# Side-chain replacements in a minibinder for a cyclophilin TM1367-like domain

The starting design is a 91-residue helical minibinder modelled against a cyclophilin TM1367-like domain-containing protein from unclassified Candidatus Omnitrophota.

Target sequence: MFNDTPIARAIFAKLPITSMAQRWGDEIYFDVPVKLANTKPTREVAVGDLAYWPDGPCLCIFFGKTPASKGNEPRPASAVTVVGRTHAAPSLLRAVAEGDTITLTQV

Starting design: SRVREVVRRTEEIIERYERDETLDIVEKLDEMKAEAAELARELLSDEGELEEAIRVLERERSKLGKIMRGVLSGAVHEAERLLEERRRRRQ

Folding the sequences together gives this model.
């Protein structure tokens, strides 16, 4: 579920997106064909957040602790812009392996 | 090639930070990105080299781990900035 940011709209305009997933703790990230400025940079994200990482550029899905976390909260490696929320089950997200194909489609 | 040199020296930056067990390398990502950007400024001299660096690094990025990908983005972003600057000056 994308929010109403310029970056979210740009990603939505490119759907469907098929890309190869990478893992970084309880974060899944994959390339998106969107090169935009990191307009609302933050290092504070919540479980279930979708975020744009310009260093990829990637869409990131946070569902738990990452190697950057100081506690149990998710934390990105560097600043991201939050672009939405996922409703995917945590068990589905945890089943995604490095190298799996992920397809993002509108519903 | 100059692009391969940028990659090799970026790997050396990361290795240097990793050797210091007192450092949290995630906390140092921005510093390493800045070093990688400087490498791009030093090693990539014309539009052809800048374009090749962007193309090659974008093609290879999905094969890289999170830290390397983040650090190397400093070089990619700098190459993009320099290319844009050169194109603007031609106008």
């Amino acid at each position: 579920m994308f929010n109403d940011t310029p970056i979210a709209r740009a990603i939505f305009a490119k759907l469907p997106i098929t890309s190869m997933a990478q893992r970084w703790g309880d974060e899944i990230y994959f390339d998106v064909p969107v090169k935009l400025a990191n307009t609302k940079p933050t290092r504070e994200v919540a479980v279930g957040d979708l975020a744009y990482w310009p260093d990829g550029p990637c869409l990131c899905i946070f569902f738990g602790k990452t190697p950057a976390s100081k506690g149990n909260e998710p934390r990105p490696a560097s600043a991201v812009t939050v672009v939405g929320r996922t409703h995917a089950a945590p068990s589905l997200l945890r089943a995604v392996a490095e190298g799996d194909t992920i397809t993002l489609t509108q519903v | 090639s100059r692009v391969r040199e940028v990659v090799r020296r970026t790997e050396e930056i990361i290795e240097r930070y990793e050797r210091d067990e007192t450092l949290d390398i995630v906390e140092k990502l921005d510093e390493m990105k800045a070093e990688a950007a400087e490498l791009a400024r030093e090693l990539l001299s014309d539009e052809g080299e800048l374009e090749e660096a962007i193309r090659v690094l974008e093609r290879e990025r999905s094969k890289l781990g999170k830290i390397m990908r983040g650090v190397l983005s400093g070089a990619v972003h700098e190459a993009e900035r320099l290319l844009e600057e050169r194109r603007r000056r031609r106008q």

The binder meets the target mainly through its second, third and fourth helices. Lys66 lies against the target's Trp24, Tyr29, Trp53 and Ala77, and Val26 and Leu29 cover part of the same surface. Around them, binder side chains form salt bridges with the target's Glu27, Asp31, Lys35, Arg43 and Asp55.

All structures and effects described here are predictions from a structural model, unverified by experiment. Each variant is made from the working design, the best so far, and its replacements are kept only if it improves on that design. Residues belong to the binder unless assigned to the target.

## Tryptophan at 58, asparagine at 61

This variant has tryptophan in place of Glu58, which pairs with target Lys35, and asparagine in place of Arg61, which rests on target Gly56 and hydrogen-bonds to its backbone. The modelled interface deteriorates sharply, leaving no reliable pose. Tryptophan cannot form the salt bridge and asparagine may be too short to reach the loop, so either could be responsible.

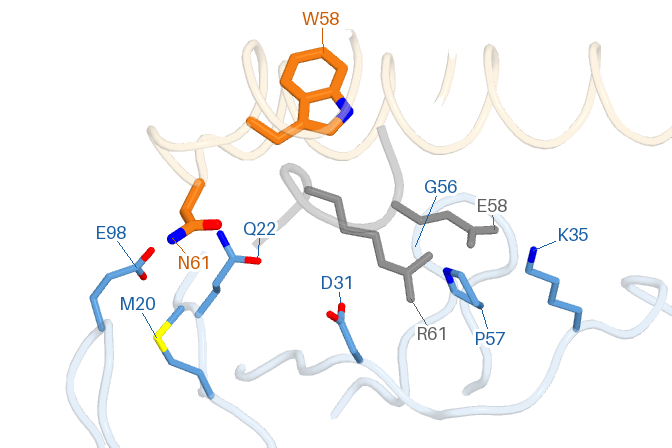
Trp58 and Asn61, overlaid on the earlier pose near target Lys35 and Gly56, with old side chains gray, new ones orange and target residues blue. Dashes in these pictures mark polar contacts in a single prediction; a bond that most other predictions lack is treated as absent in the text.

## Alanine at 65, phenylalanine at 66

Alanine goes in place of Gly65, a loop residue grazing target Tyr29, and phenylalanine in place of Lys66, which lies on the target's aromatic patch and pairs with its Glu27. Computed binding drops steeply, and the binder's position becomes uncertain. A rigid ring may fit poorly here, or the loop may need glycine's flexibility.

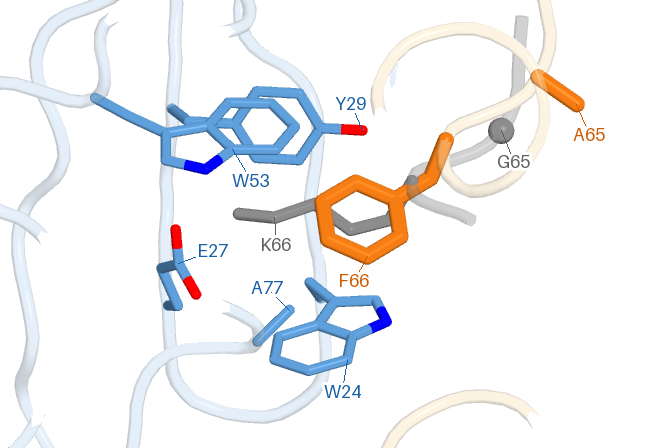
Ala65 and Phe66 with target Trp24, Glu27, Tyr29 and Trp53.

## Isoleucine at 61

Here isoleucine stands in place of Arg61, the third-helix contact with target Gly56. Computed binding goes down. Ile61 only brushes target Asp55 and Gly56, which suggests that this loop suits a long side chain able to donate a hydrogen bond.

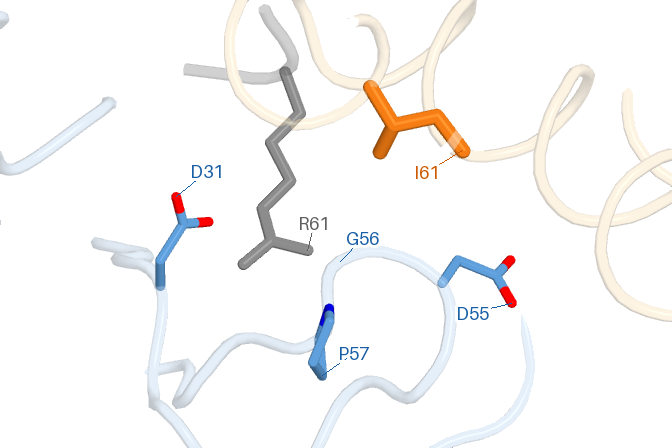
Ile61 near target Asp55, Gly56 and Pro57.

## Arginine at 66 and 77, lysine at 69

The fourth helix takes arginine in place of Lys66, lysine in place of Arg69 and arginine in place of His77. Lys66 covers the aromatic patch, Arg69 touches target Gln22, Asp31, Trp53 and Gly56, and His77 skims target Pro54 and Asp55. The modelled interface improves, and this becomes the working design.

Arg66 keeps the lysine's contacts. Lys69 keeps those to target Gln22, Asp31 and Trp53, and trades target Gly56 for Tyr29. Arg77 forms a salt bridge with target Asp55, whose backbone also gains a hydrogen bond from Arg61. These additions plausibly help, though no single replacement can be credited.

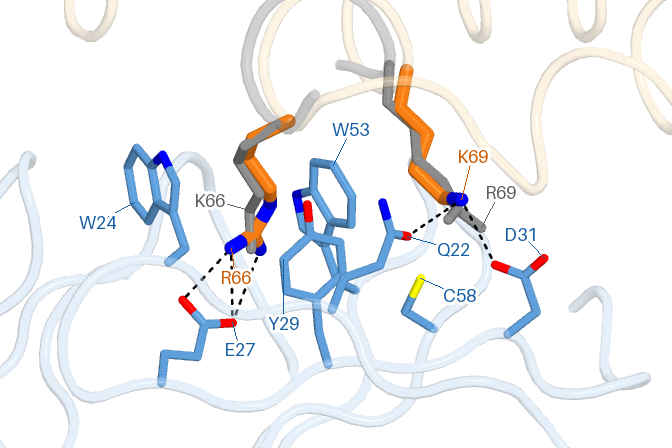
Arg66 and Lys69 among target Trp24, Glu27, Tyr29, Asp31 and Trp53.

## Glutamate at 24, arginine at 27, methionine at 33

This variant carries glutamate in place of Asp24, arginine in place of Glu27 and methionine in place of Lys33. Both original acids pair with target Lys70, while Lys33 lies against target Asp55 and pairs with it. Computed binding falls a long way, with no dependable pose. Reversing one charge and removing another may together cost too much.

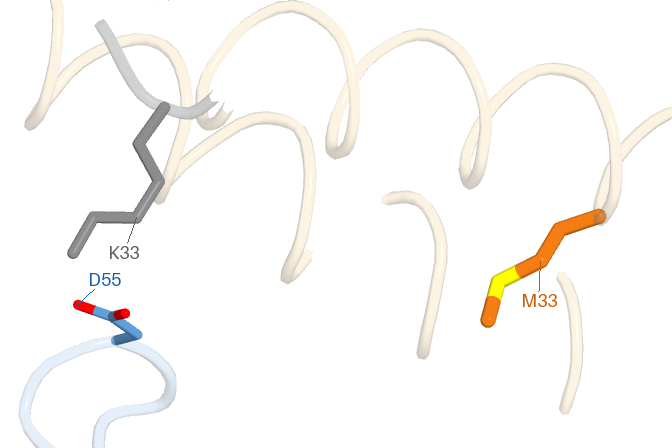
Met33, overlaid on the earlier pose, beside target Asp55.

## Arginine at 11

Arginine goes in place of Glu11, a first-helix residue with no lasting target contact. Computed binding is essentially unchanged, so the working design stays. Arg11 is also clear of the target. Elsewhere, Arg77 gains packing on target Pro54, while Val26 loses target Ala77 and Arg61 loses its bond to the target's Asp55 backbone.

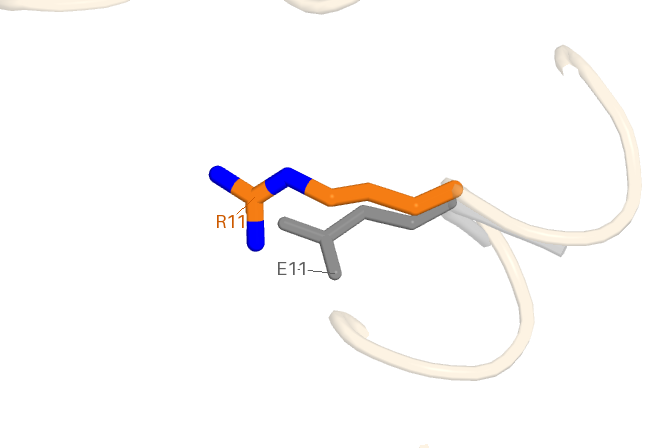
Arg11, with no target residue near enough to draw.

## Arginine at 58, 62 and 69

Arginine appears in place of Glu58, Ser62 and Lys69. Glu58 pairs with target Lys35, Ser62 lightly touches target Gln22 and Asp31, and Lys69 contacts target Gln22, Tyr29, Asp31 and Trp53. The modelled interface deteriorates.

Arg61, Arg62 and Arg69 all pair with target Asp31, but Arg58 puts a positive charge near target Lys35, and Leu29 loses target Ala77. The repulsion may outweigh the added bridges, which all compete for one carboxylate.

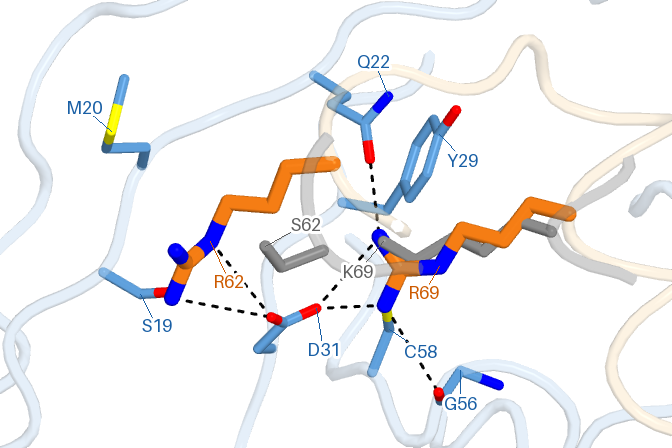
Arg62 and Arg69 near target Gln22, Tyr29, Asp31 and Gly56.

## Arginine at 15

This variant has arginine in place of Glu15, which makes no lasting target contact from the first helix. Computed binding goes up, and the replacement joins the working design. Arg15 does not engage the target either, so the contacts do not explain the gain.

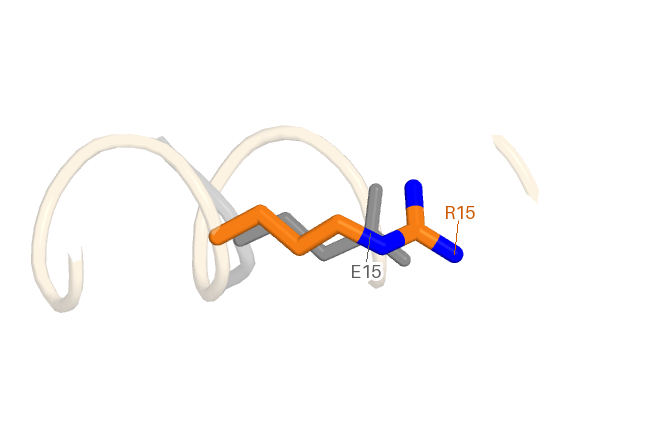
Arg15, with no target residue close enough to show.

## Isoleucine at 29, aspartate at 64

Isoleucine goes in place of Leu29, which rests on target Ala77, and aspartate in place of Leu64, whose backbone hydrogen-bonds to target Gln22. The modelled interface deteriorates greatly.

Both new residues only graze those partners. Ile25 picks up target Ala68, but Val26 loses target Trp24 and Glu27 loses target Lys70. Isoleucine's branching may shorten its reach, or aspartate may unsettle the loop; the variant cannot separate the two.

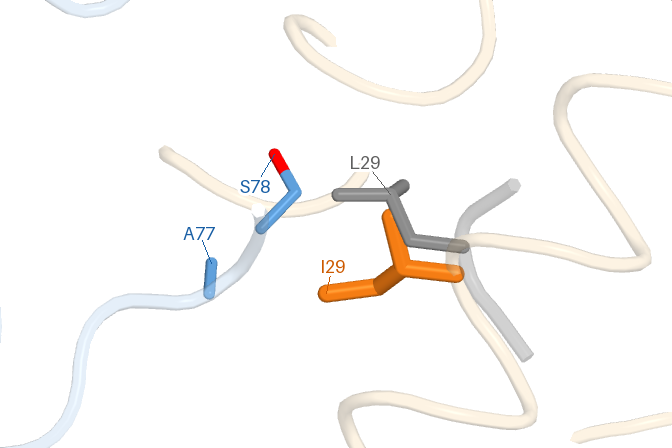
Ile29 beside target Ala77 and Ser78.

## Tyrosine at 27, threonine at 77, aspartate at 80

The replacements are tyrosine in place of Glu27, threonine in place of Arg77 and aspartate in place of Glu80. The originals pair with target Lys70, Asp55 and Lys35 respectively, and Arg77 also bonds to the target's Pro54 backbone. Computed binding goes down sharply, and no convincing pose emerges. Removing two charges and shortening a third side chain probably weakens the rim in several places at once.

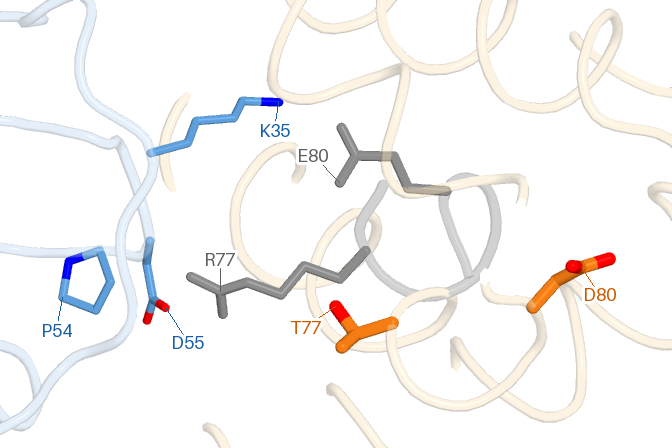
Thr77 and Asp80, overlaid on the earlier pose, near target Lys35, Pro54 and Asp55.

## Glutamate at 66

Glutamate stands in place of Arg66, which lies across target Trp24, Tyr29, Trp53 and Ala77 and pairs with target Glu27. The modelled interface deteriorates severely, and the pose cannot be trusted. A carboxylate here would probably be partly buried against the rings and repelled by the target's glutamate.

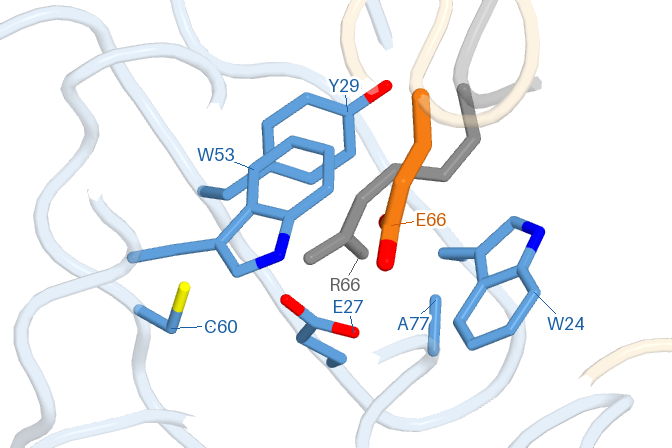
Glu66 with target Trp24, Glu27, Tyr29 and Trp53.

## Lysine at 27, valine at 64, isoleucine at 66

This variant has lysine in place of Glu27, valine in place of Leu64 and isoleucine in place of Arg66. The originals contact target Lys70, Gln22 and the aromatic patch with its neighboring Glu27, respectively. Computed binding stays about level, and the working design is retained.

Lys27 makes no lasting contact, and Val64 keeps the backbone bond to target Gln22. Ile66 packs on the same target residues as arginine and hydrogen-bonds through its backbone to target Tyr29. Nonpolar packing can apparently make up for the lost salt bridge, although shifts elsewhere, such as Ile25 meeting target Ala68, may contribute.

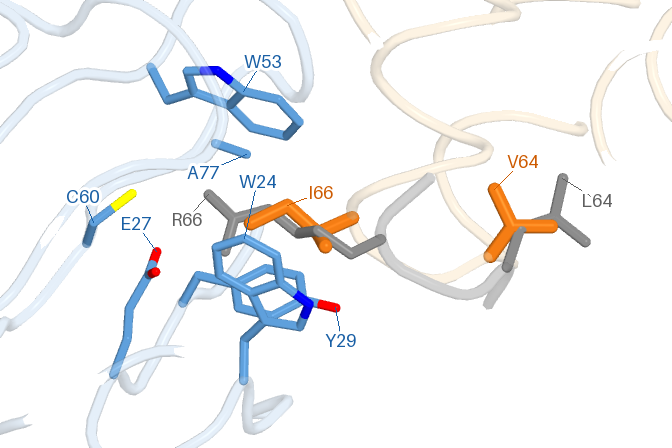
Val64 and Ile66 with target Trp24, Tyr29, Trp53 and Ala77.

## Proline at 66

Proline goes in place of Arg66, which spans the aromatic patch near the start of the fourth helix. Computed binding falls heavily. Pro66 still touches target Trp24 and Tyr29 but misses target Trp53, Ala77 and Glu27. Its compact ring probably covers too little of the site and may constrain the backbone.

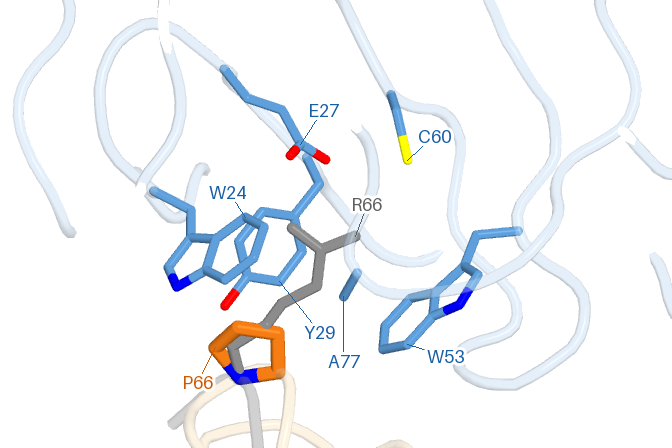
Pro66 with target Trp24, Tyr29, Trp53 and Ala77.

## Histidine at 58, arginine at 63

Histidine stands in place of Glu58, the partner of target Lys35, and arginine in place of Lys63, which skims target Met20 and Gln22. The modelled interface deteriorates. Neither new residue holds a target contact. The lost salt bridge is the likelier cause, consistent with the other variants that remove this acid.

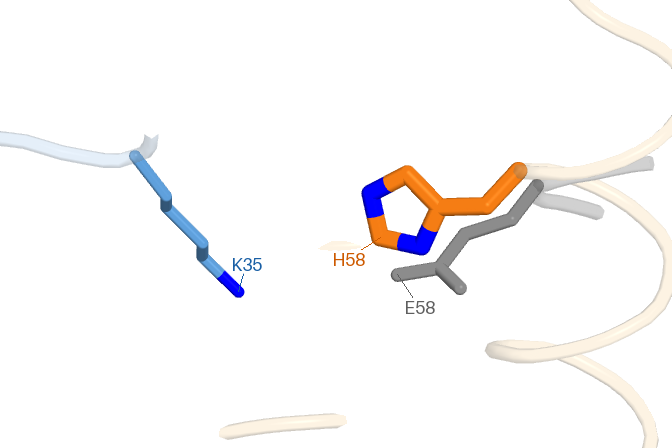
His58 near target Lys35.

## Methionine at 26

This variant has methionine in place of Val26, which sits against target Trp24 and Ala77. Computed binding goes down. Met26 keeps those contacts and reaches target Ala68, but Leu29 loses target Ala77. The longer side chain may gain its contact by displacing its neighbor.

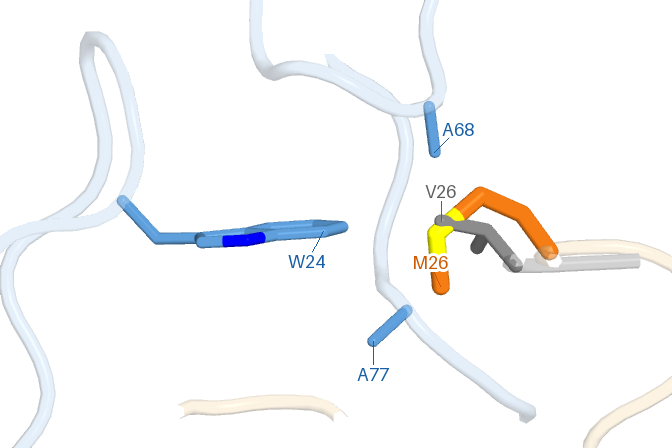
Met26 beside target Trp24, Ala68 and Ala77.

## Serine at 66

Serine goes in place of Arg66, the side chain lying on the target's aromatic rings and paired with its Glu27. The modelled interface deteriorates drastically, leaving the binder without a settled position. Serine is probably too small and polar to supply the packing that lysine, arginine and isoleucine provide.

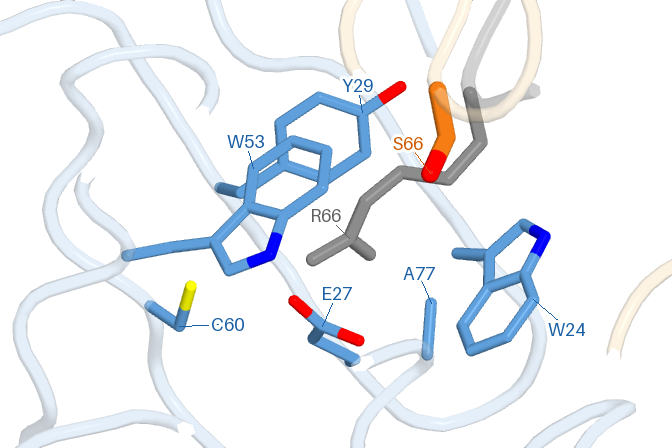
Ser66 with target Trp24, Glu27, Tyr29 and Trp53.

## Histidine at 31, serine at 64

The replacements are histidine in place of Glu31, which has no lasting target contact, and serine in place of Leu64, whose backbone bonds to target Gln22. Computed binding goes up, and both enter the working design.

His31 stays clear of the target and Ser64 keeps the backbone bond. Asp24 gains a salt bridge with target Arg75, and Ile25 settles on target Trp24 and Ala68. Meanwhile, Val26 leaves target Trp24, Glu27 leaves target Lys70, and Lys33 stops packing on target Asp55. A small shift of the second helix may underlie the gain, but its source is unclear.

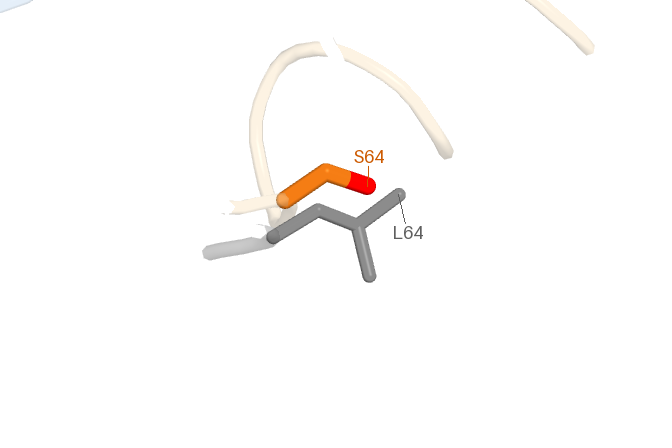
Ser64, with no target residue near enough to draw.

## Arginine at 33, glutamine at 66, proline at 80

This variant carries arginine in place of Lys33, glutamine in place of Arg66 and proline in place of Glu80. The originals pair with target Asp55, Glu27 and Lys35 respectively, and Arg66 also covers the aromatic patch. Computed binding drops steeply, with no credible pose. Glutamine offers less nonpolar surface and no charge, while proline removes a salt bridge and may kink the fourth helix. Either could account for the loss.

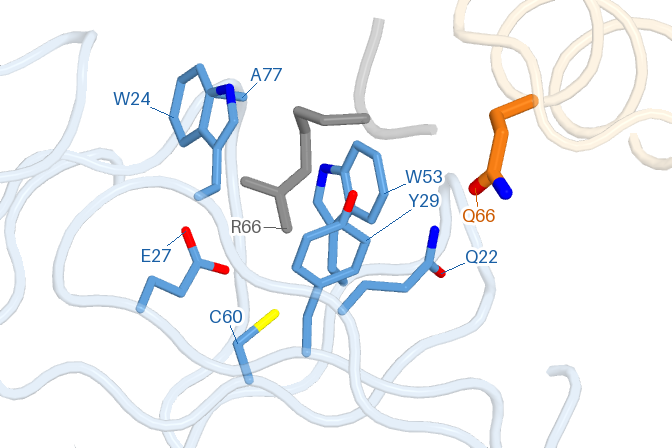
Gln66, overlaid on the earlier pose, with target Trp24, Glu27, Tyr29 and Trp53.

## Valine at 24, serine at 61, tyrosine at 69

Valine goes in place of Asp24, serine in place of Arg61 and tyrosine in place of Lys69. Asp24 pairs with target Lys70 and Arg75, Arg61 holds target Gly56, and Lys69 lies on target Tyr29, Trp53 and Cys58 while pairing with its Asp31. The modelled interface deteriorates greatly, and the pose is unreliable. Losing these charged side chains together probably removes too many anchors.

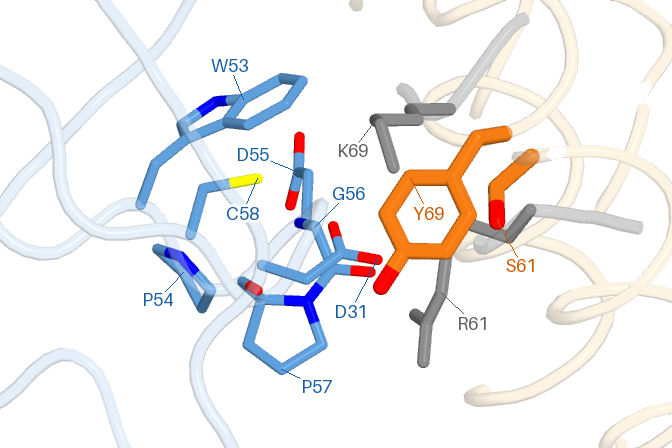
Ser61 and Tyr69, overlaid on the earlier pose, near target Asp31, Trp53 and Gly56.

## The resulting design

The best design overall differs from the start by Arg15, His31, Ser64, Arg66, Lys69 and Arg77. Its computed binding is far better than the starting design's, and its interface is modelled with confidence.

Final sequence: SRVREVVRRTEEIIRRYERDETLDIVEKLDHMKAEAAELARELLSDEGELEEAIRVLERERSKSGRIMKGVLSGAVREAERLLEERRRRRQ

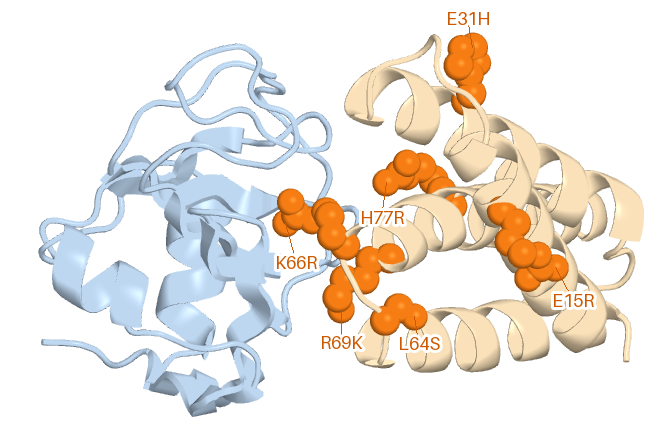
The whole final complex, with the target pale blue, the binder pale orange and side chains that differ from the start as orange spheres.

## What this target wants from a binder

The predictions favor a substantial aliphatic stretch at position 66, lying across target Trp24, Tyr29, Trp53 and Ala77. Arginine and lysine provide this and also pair with target Glu27, while isoleucine is tolerated in one combination. Glutamate, serine and proline each sharply lower computed binding, and phenylalanine and glutamine fare badly in combined variants. Beside it, position 69 suits a long basic side chain reaching target Asp31. Ile25, Val26 and Leu29 extend the nonpolar contact, with valine preferred to methionine at 26.

Around this center, the models favor matched charges: Glu58 and Glu80 for target Lys35, Asp24 for target Lys70 and Arg75, Asp30 for target Arg43, and Lys33 and Arg77 for target Asp55, which Ser73 also hydrogen-bonds. Most of these are tested only in combination, or not at all. Arginine is preferred to isoleucine at 61, facing the target's Gly56 backbone. Position 64 bonds to target Gln22 through its own backbone and accepts leucine, valine or serine.

The predictions argue against removing or reversing the charge at 58, shortening the side chain at 61, and stripping several rim charges at once.